# Reshaping a minibinder against a flavodoxin

The surface this binder covers has two characters. On one side, a target helix and a neighbouring loop offer aromatic and aliphatic side chains, with acidic residues at the rim. On the other lies a polar loop rich in serine and glycine. The target is a flavodoxin from Lachnospiraceae, and the binder is an 86-residue miniprotein. Every structure and outcome here is a computational prediction, with no assay behind it.

Target sequence: MTQAVSLAASSTHTGESSSLVVYFSCTGNTEAAARRIQELAGADIIEIEAADPYPSSYSDTLSRAERELDQDARPAVITTIDDVAQYDVVYVGYPIWFGYAPRPVLTFLEAYDWSGKTVVPFCTSGGSGISASLGEIRESCPGSDVAEGRRVNDTGSIEPWLRSLCLIS

Starting binder: LDILELLRKILEETKHSPRVIVIVDGQIFEVALDGEGRVIIYVNERQERLVVFALDLINLPHETIPREDGTYFIVINKSDIEEFLQ

Here is the predicted structure of the unmutated complex.
């Protein structure tokens, strides 16, 4: 007389993990890496856009970026997210500027509560590594699990990296 | 700092000498070409900050090596400069 209630199999749509790629890019290199991550992870993707766009001149961008870093500025960004609660994993992409993230990246991160989430930094550069920037990313994302991240100039290396973190199958 | 002018002058000046002085925007750079096809730029702390930012911004491969006297070597493969400016 015992009836077993068969629960439906868990949704196969669990491969739709709630993940987000946010990135800042001036010259397109970080955008290319961000789009590869988005493809592999099936993530939403959003560009971090400074309210006052950076100039096209390398020298003018350098001057502004240095001033912003020295002042530890939070330049305004126009990019917003309606609902960060849906995301379990956030990939944060940026070029390396003076060893650190561009200041708009911190403006964006500090506008939301990332606690309880996994934050996965990634960067592009000619040669500078990601490690010096990780401290400020952790400070801007209190209560989150910030991965060590990776310099991802070779987009072919992204898939094995994400598999090694168990973030994709 | 006009990184494109610096790179162009490095290529031009090193055609005839493996050690040259390059002047860009009032900055004086000592540059050497080693026997392995690498360009070595000798920089103080301030110049290092400017040049590394510019090289990272244009995504040009480089390595920065600190020296005991507080200065740096910035090392770039000459072929990477040539390909970038092409």
């Amino acid at each position: 007389m015992t009836q077993a209630v068969s629960l439906a199999a868990s949704s196969t749509h669990t491969g739709e993990s709630s993940s987000l790629v946010v990135y800042f890019s001036c010259t397109g290199n970080t955008e290319a890496a961000a789009r590869r991550i988005q493809e592999l992870a099936g993530a939403d993707i959003i560009e971090i856009e400074a309210a006052d766009p950076y100039p096209s001149s390398y020298s003018d961008t350098l001057s502004r970026a240095e001033r912003e870093l020295d002042q530890d500025a939070r330049p305004a960004v126009i990019t917003t997210i309606d609902d960060v609660a849906q995301y379990d994993v956030v990939y944060v992409g940026y070029p390396i500027w003076f060893g650190y993230a561009p200041r708009p990246v911190l403006t964006f991160l500090e506008a939301y509560d990332w606690s309880g989430k996994t934050v996965v930094p990634f960067c592009t550069s000619g040669g500078s590594g990601i490690s010096a920037s990780l401290g400020e990313i952790r400070e801007s994302c209190p209560g989150s699990d910030v991965a060590e991240g990776r310099r991802v100039n070779d987009t072919g290396s992204i898939e094995p990296w994400l598999r090694s973190l168990c973030l994709i199958s | 700092l006009d990184i494109l002018e610096l790179l162009r002058k490095i290529l031009e000046e090193t055609k005839h000498s493996p050690r040259v002085i390059v002047i860009v925007d009032g900055q004086i750079f000592e540059v050497a070409l080693d026997g392995e096809g690498r360009v070595i730029i000798y920089v103080n702390e301030r110049q290092e900050r400017l040049v590394v930012f510019a090289l990272d911004l244009i995504n040009l491969p480089h390595e920065t090596i600190p020296r005991e006297d507080g200065t740096y070597f910035i090392v770039i493969n000459k072929s990477d400069i040539e390909e970038f400016l092409q």

The binder's second helix makes most of the contacts, running from the target's Glu66 and Asp70, past Trp97 and Phe98, to the loop spanning Ser125 to Ser128. Each round makes one replacement in the working design, the best version so far, and is compared with it.

## Round 1: leucine 55 to valine

Would leucine 55 to valine strengthen the binder's predicted grip?

Prediction: Yes, it strengthens the modelled binding.

Both side chains, on the second helix, only graze the target's Gly126, so the contacts do not explain the gain. Val55 joins the working design.

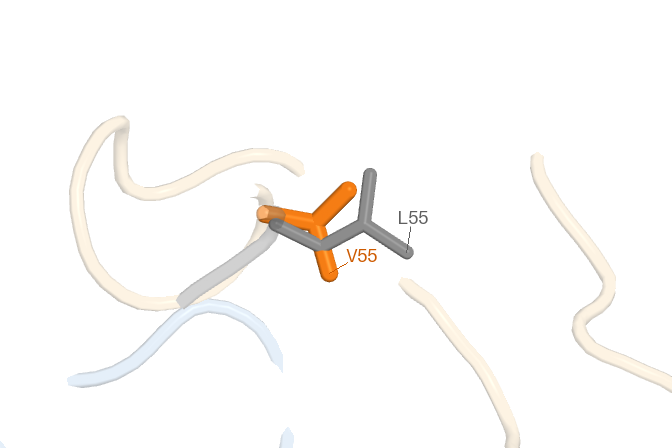
Leucine 55 to valine, with the old side chain gray and the new one orange; target residues are blue in these close-ups, but none is near enough to appear here. The close-ups each come from a single predicted structure, whose polar contacts are dashed; some don't hold up in repeat predictions, and the text doesn't count them.

## Round 2: phenylalanine 53 to lysine

Is phenylalanine 53 to lysine likely to strengthen binding?

Prediction: No, it probably weakens it severely.

Phe53, midway along the second helix, nestles among the target's Thr61, Leu62, Ala65, Trp97 and Phe98. With lysine, the binder has no reliably modelled position on the target. Burying a charge in this largely nonpolar pocket is presumably costly. Phe53 stays.

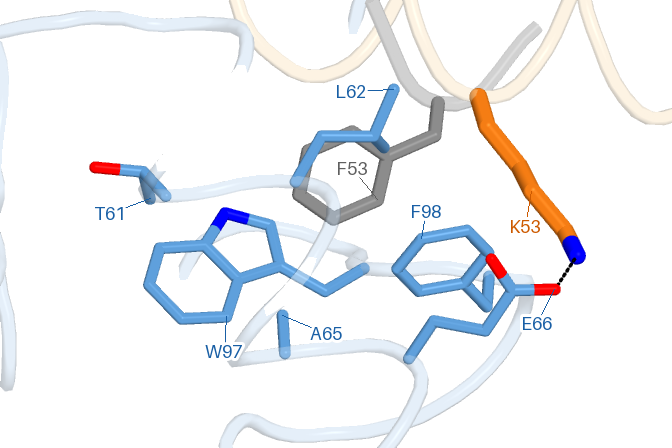
Phenylalanine 53 to lysine, with target Thr61, Leu62, Ala65, Glu66, Trp97 and Phe98.

## Round 3: phenylalanine 53 to tryptophan

Does phenylalanine 53 to tryptophan gain or lose predicted affinity?

Prediction: It loses a great deal of computed affinity.

Tryptophan reaches the same pocket residues, but other contacts give way. The binder's Leu4 leaves target Tyr58, and its Leu57 loses both a backbone hydrogen bond to Thr27 and its packing against Thr61. The larger ring seems to fit only at its neighbours' expense, and it is discarded.

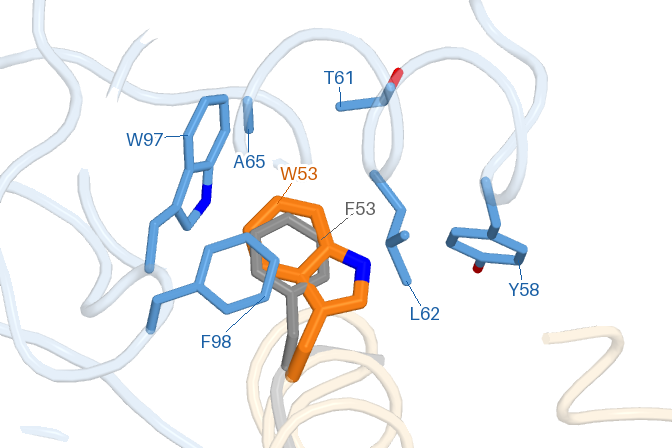
Phenylalanine 53 to tryptophan, with target Tyr58, Thr61, Leu62, Ala65, Trp97 and Phe98.

## Round 4: arginine 46 to aspartate

Up, down or flat: where does arginine 46 to aspartate send predicted binding?

Prediction: Down, and steeply.

Arg46, early in the second helix, forms a salt bridge with the target's Glu66. Aspartate finds no lasting partner, and its negative charge is probably unwelcome beside an acidic rim. The arginine is retained.

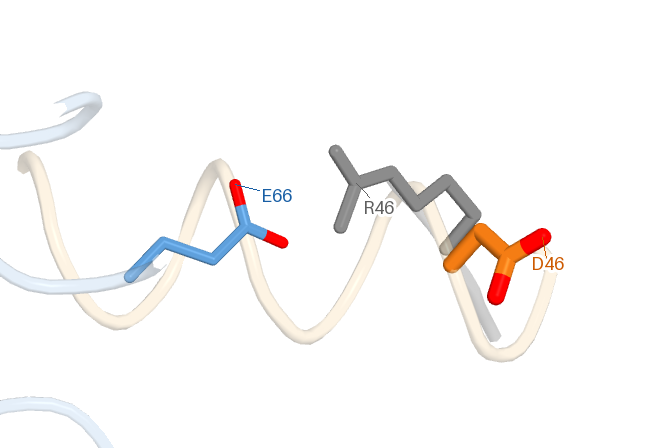
Arginine 46 to aspartate, with target Glu66.

## Round 5: phenylalanine 53 to tyrosine

Where does phenylalanine 53 to tyrosine stand relative to the working design?

Prediction: Far behind in modelled binding.

Tyrosine adds only a hydroxyl, yet of the pocket residues it touches just Phe98. The binder's Arg46 and Arg49 also lose their salt bridges to target Glu66. New contacts from binder Leu57 and Asn59 do not compensate. The pocket apparently has little room for a polar tip, so phenylalanine remains.

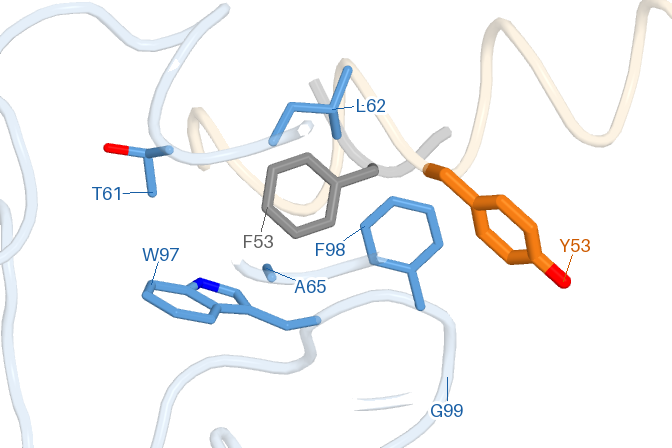
Phenylalanine 53 to tyrosine, with target Thr61, Leu62, Ala65, Trp97, Phe98 and Gly99.

## Round 6: histidine 62 to phenylalanine

How would you characterise the effect of histidine 62 to phenylalanine?

Prediction: Favourable, as computed binding improves.

The binder's His62, in the loop after the second helix, rests on the target's Gly126 and Gly127 and hydrogen bonds to their backbone. Phenylalanine keeps the packing without those bonds, while binder Arg49 stops packing against Glu66. Glycines leave their backbone exposed, and a nonpolar ring may suit that flat surface better. Phe62 is carried forward.

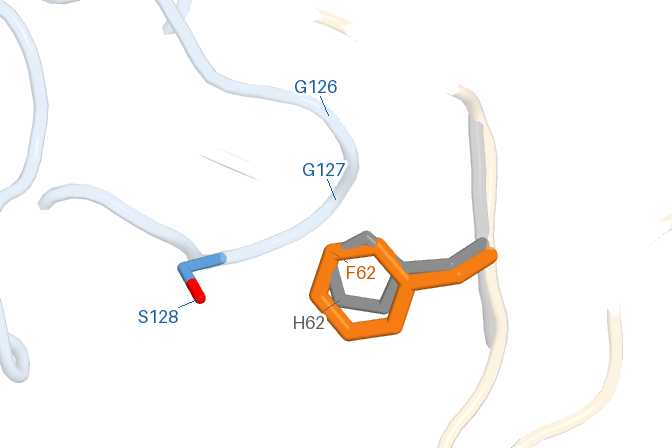
Histidine 62 to phenylalanine, with target Gly126, Gly127 and Ser128.

## Round 7: phenylalanine 53 to glutamine

Would phenylalanine 53 to glutamine tighten the predicted hold on the target?

Prediction: No, it greatly weakens the modelled grip.

Like tyrosine, glutamine keeps only Phe98 from the pocket, and both binder salt bridges to Glu66 disappear, despite small additions elsewhere. Taken together, the variants suggest that this site selects for both phenylalanine's size and its nonpolar character. Glutamine is dropped.

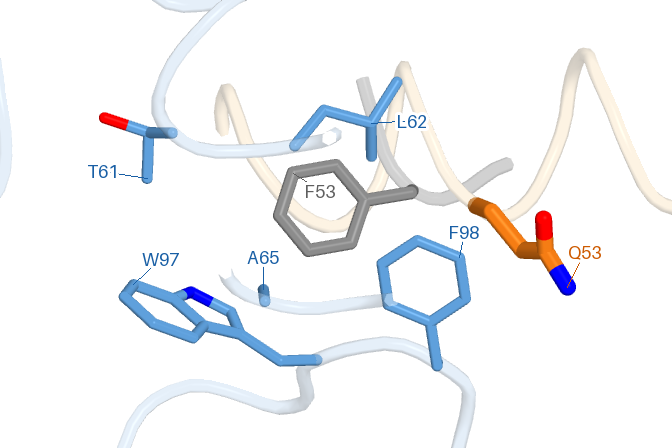
Phenylalanine 53 to glutamine, with target Thr61, Leu62, Ala65, Trp97 and Phe98.

## Round 8: threonine 14 to isoleucine

Is threonine 14 to isoleucine likely to improve binding?

Prediction: No, it is probably neutral.

Position 14 lies on the binder's first helix, and neither residue makes steady contact with the target, which fits the lack of effect. Thr14 stays.

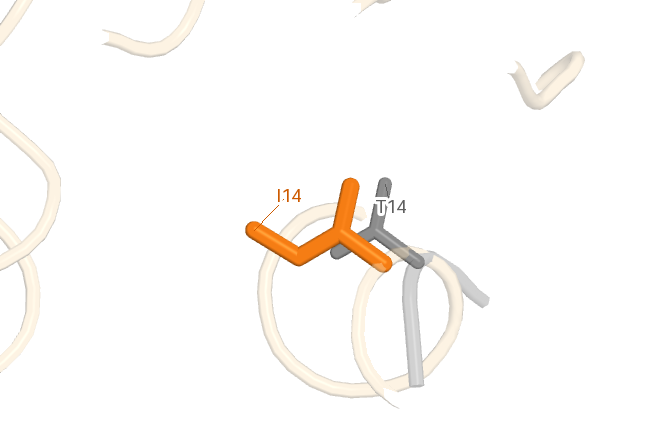
Threonine 14 to isoleucine, with no target residue near enough to draw.

## Round 9: isoleucine 58 to phenylalanine

Is predicted affinity gained or lost with isoleucine 58 to phenylalanine?

Prediction: The variant loses computed affinity.

The binder's Ile58, at the end of the second helix, leans on the target's Tyr58, and so does phenylalanine. However, binder Leu4 loses that tyrosine, Leu57 loses Thr61, and Asn59 loses its hydrogen bond to Asn153, although Arg49 regains packing against Glu66. The ring may crowd a shared patch. Isoleucine is kept.

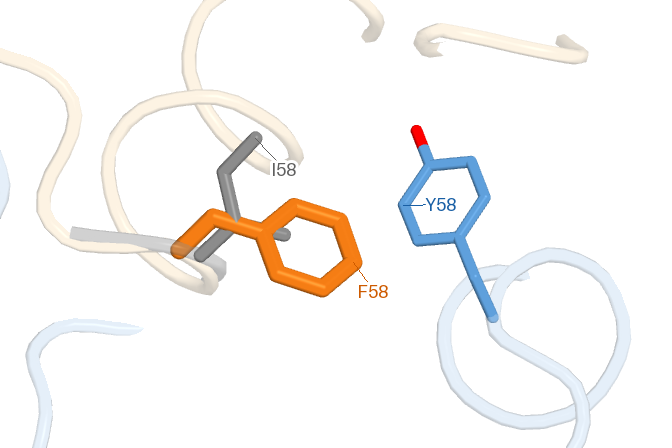
Isoleucine 58 to phenylalanine, with target Tyr58.

## Round 10: leucine 57 to isoleucine

Does leucine 57 to isoleucine move predicted binding up, down or leave it flat?

Prediction: Down.

Leu57, late in the second helix, packs against the target's Thr27, Tyr58, Thr61 and Trp97, and its backbone hydrogen bonds to Thr27. Isoleucine loses both interactions with Thr27, and binder Asn59 lets go of Asn153. The two side chains are the same size, so branching nearer the backbone is the likely problem. Leu57 remains.

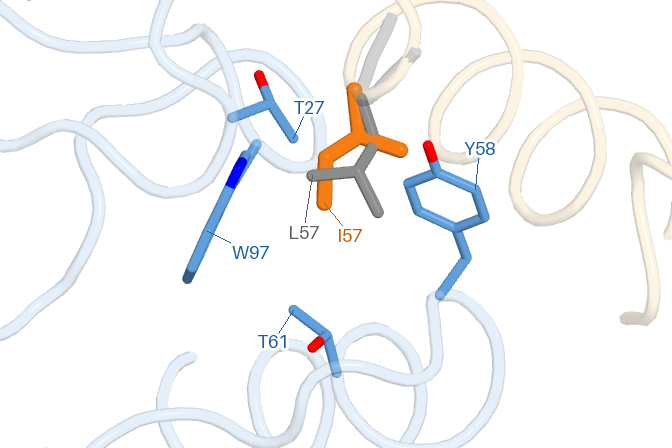
Leucine 57 to isoleucine, with target Thr27, Tyr58, Thr61 and Trp97.

## Round 11: alanine 54 to leucine

Where does alanine 54 to leucine place the binder against the working design?

Prediction: Ahead in modelled binding.

Ala54, next to Phe53 on the second helix, makes no steady target contact. Leucine reaches the target's Tyr58 and Leu62 without displacing other contacts. It plausibly fills vacant space against a hydrophobic surface, and Leu54 enters the working design.

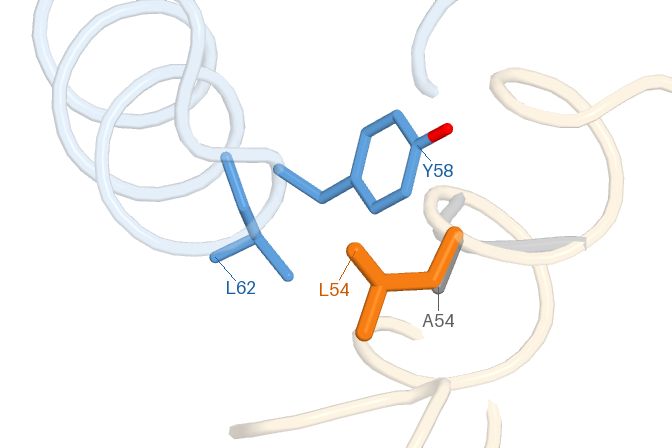
Alanine 54 to leucine, with target Tyr58 and Leu62.

## Round 12: leucine 50 to glutamine

What is the effect of leucine 50 to glutamine?

Prediction: Neutral, with computed binding essentially unaltered.

Both residues pack against the target's Leu62 from the second helix, and with glutamine, binder Arg49 again rests on Glu66. One turn from Phe53, a polar side chain is tolerated, perhaps because this spot is more exposed. With nothing gained overall, Leu50 stays.

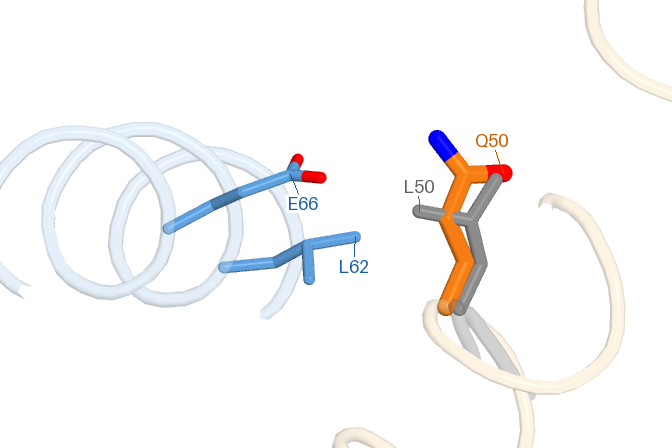
Leucine 50 to glutamine, with target Leu62 and Glu66.

## Round 13: asparagine 59 to glutamate

Would asparagine 59 to glutamate give a stronger predicted grip?

Prediction: No, modelled binding stays roughly where it was.

Asn59, just beyond the second helix, touches the target's Asn29 and hydrogen bonds to Asn153. Glutamate keeps both, adds hydrogen bonds to Asn29 and Thr124, and packs against Thr124 and Ser125. The cost of stripping water from a charged group may cancel those additions. Asn59 is retained.

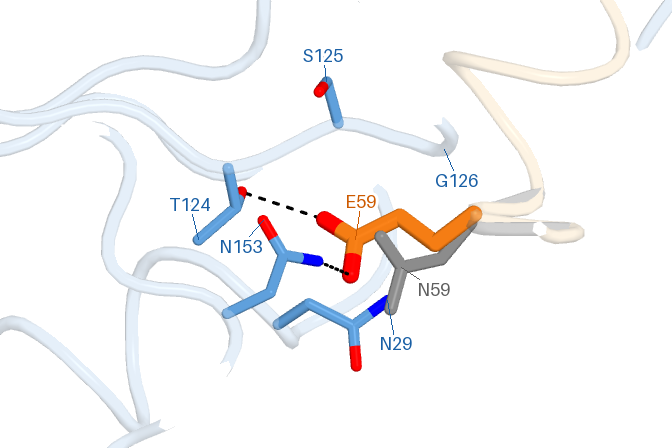
Asparagine 59 to glutamate, with target Asn29, Thr124, Ser125, Gly126 and Asn153.

## Round 14: phenylalanine 84 to valine

Is stronger binding likely with phenylalanine 84 to valine?

Prediction: No, it probably makes little difference.

Phe84, on the binder's third helix, only brushes the target's Tyr58. Valine gives up that marginal contact, which seems to contribute little. The working design is unchanged.

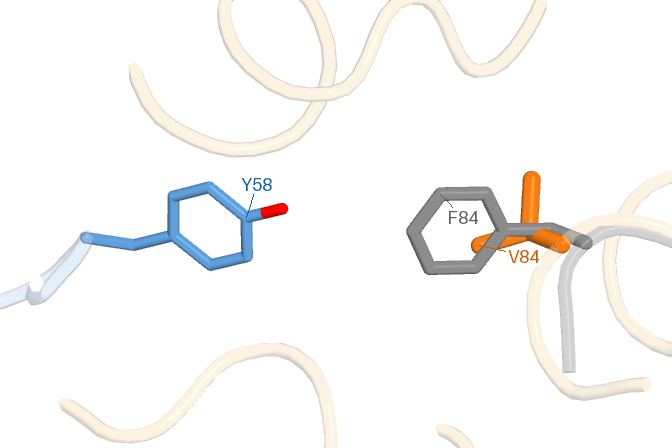
Phenylalanine 84 to valine, with target Tyr58.

## Round 15: aspartate 56 to alanine

Does aspartate 56 to alanine raise or lower predicted affinity?

Prediction: Computed affinity falls sharply.

From the second helix, Asp56 packs against the target's Ser125 and hydrogen bonds to the backbone of Gly126, Gly127 and Ser128, as well as Ser128's side chain. Flavodoxins use loops to cradle their flavin cofactor, and backbone amides in such loops can be good partners for a carboxylate. Alanine merely skims Gly126. The binder shifts, and its Leu4, Leu57 and Asn59 lose contacts with target Tyr58, Trp97 and Asn153, respectively. Asp56 looks like an anchor, and it stays.

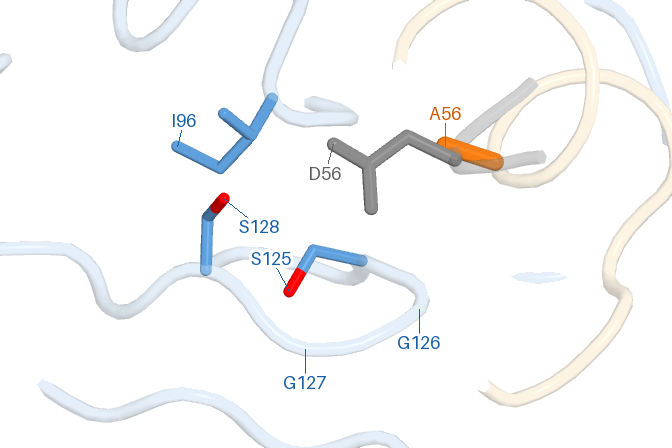
Aspartate 56 to alanine, with target Ile96, Ser125, Gly126, Gly127 and Ser128.

## Round 16: arginine 49 to methionine

Up, down or flat: what does arginine 49 to methionine do to predicted binding?

Prediction: Flat.

Arg49, on the second helix, forms salt bridges with the target's Glu66 and Asp70 and lies against Phe98. Methionine keeps only the Phe98 contact, suggesting that these bridges add little overall. It is not adopted.

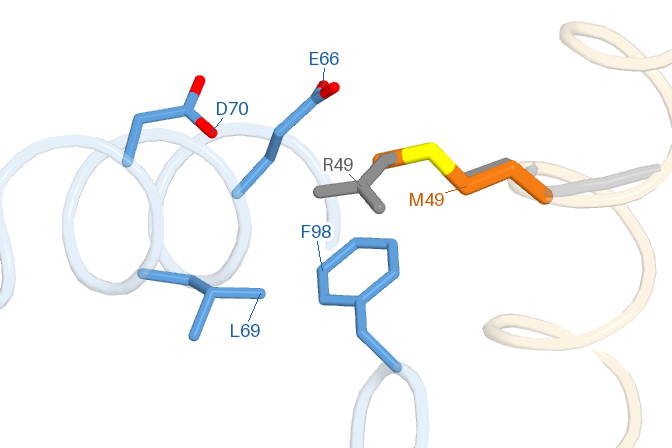
Arginine 49 to methionine, with target Glu66, Leu69, Asp70 and Phe98.

## Round 17: arginine 49 to lysine

How does arginine 49 to lysine compare with the working design?

Prediction: Level with it in modelled binding.

Lysine preserves the charge, but forms neither salt bridge and only grazes the target's Phe98. Alongside methionine, this suggests that neither the bridges nor close packing is essential here. Arg49 remains.

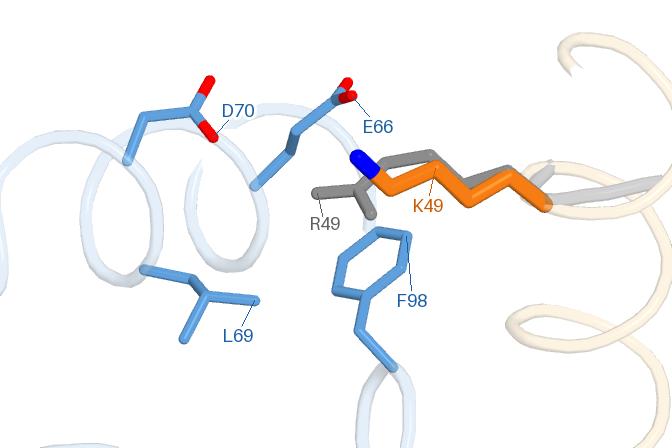
Arginine 49 to lysine, with target Glu66, Leu69, Asp70 and Phe98.

## What this target wants from a binder

The best design combines leucine 55 to valine, histidine 62 to phenylalanine and alanine 54 to leucine. Its predicted binding is far better than that of the starting binder, and its interface is modelled with confidence.

Final binder: LDILELLRKILEETKHSPRVIVIVDGQIFEVALDGEGRVIIYVNERQERLVVFLVDLINLPFETIPREDGTYFIVINKSDIEEFLQ

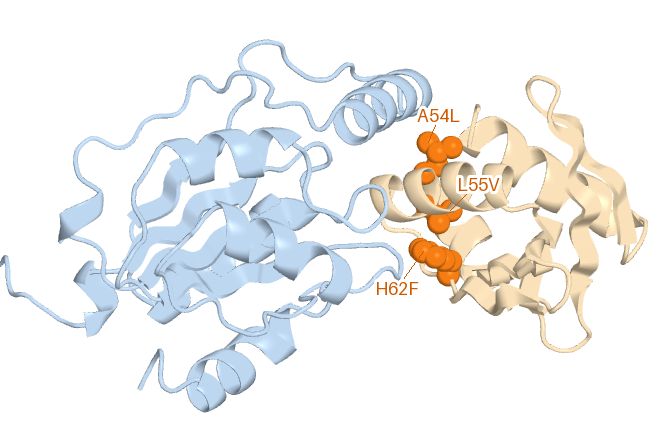
The whole final complex, with the target pale blue, the binder pale orange and the side chains that differ from the start as orange spheres.

The predictions favour a binder built on three anchors: Phe53 in the pocket beside the target's Trp97 and Phe98, Asp56 against its serine and glycine loop, and Arg46 paired with its Glu66. Around these, they favour aliphatic side chains at the target's Tyr58, supplied by binder Leu54, Leu57 and Ile58, and a nonpolar ring at binder position 62 over the target's glycines. Valine is preferred to leucine at 55, for reasons the contacts leave open. Binder positions 14, 49, 50, 59 and 84 tolerate the replacements tried, even when salt bridges or hydrogen bonds come and go.

The predictions argue against a larger, polar or charged residue at binder position 53, an acid at 46, removing the carboxylate at 56, branching near the backbone at 57 and a bulky ring at 58.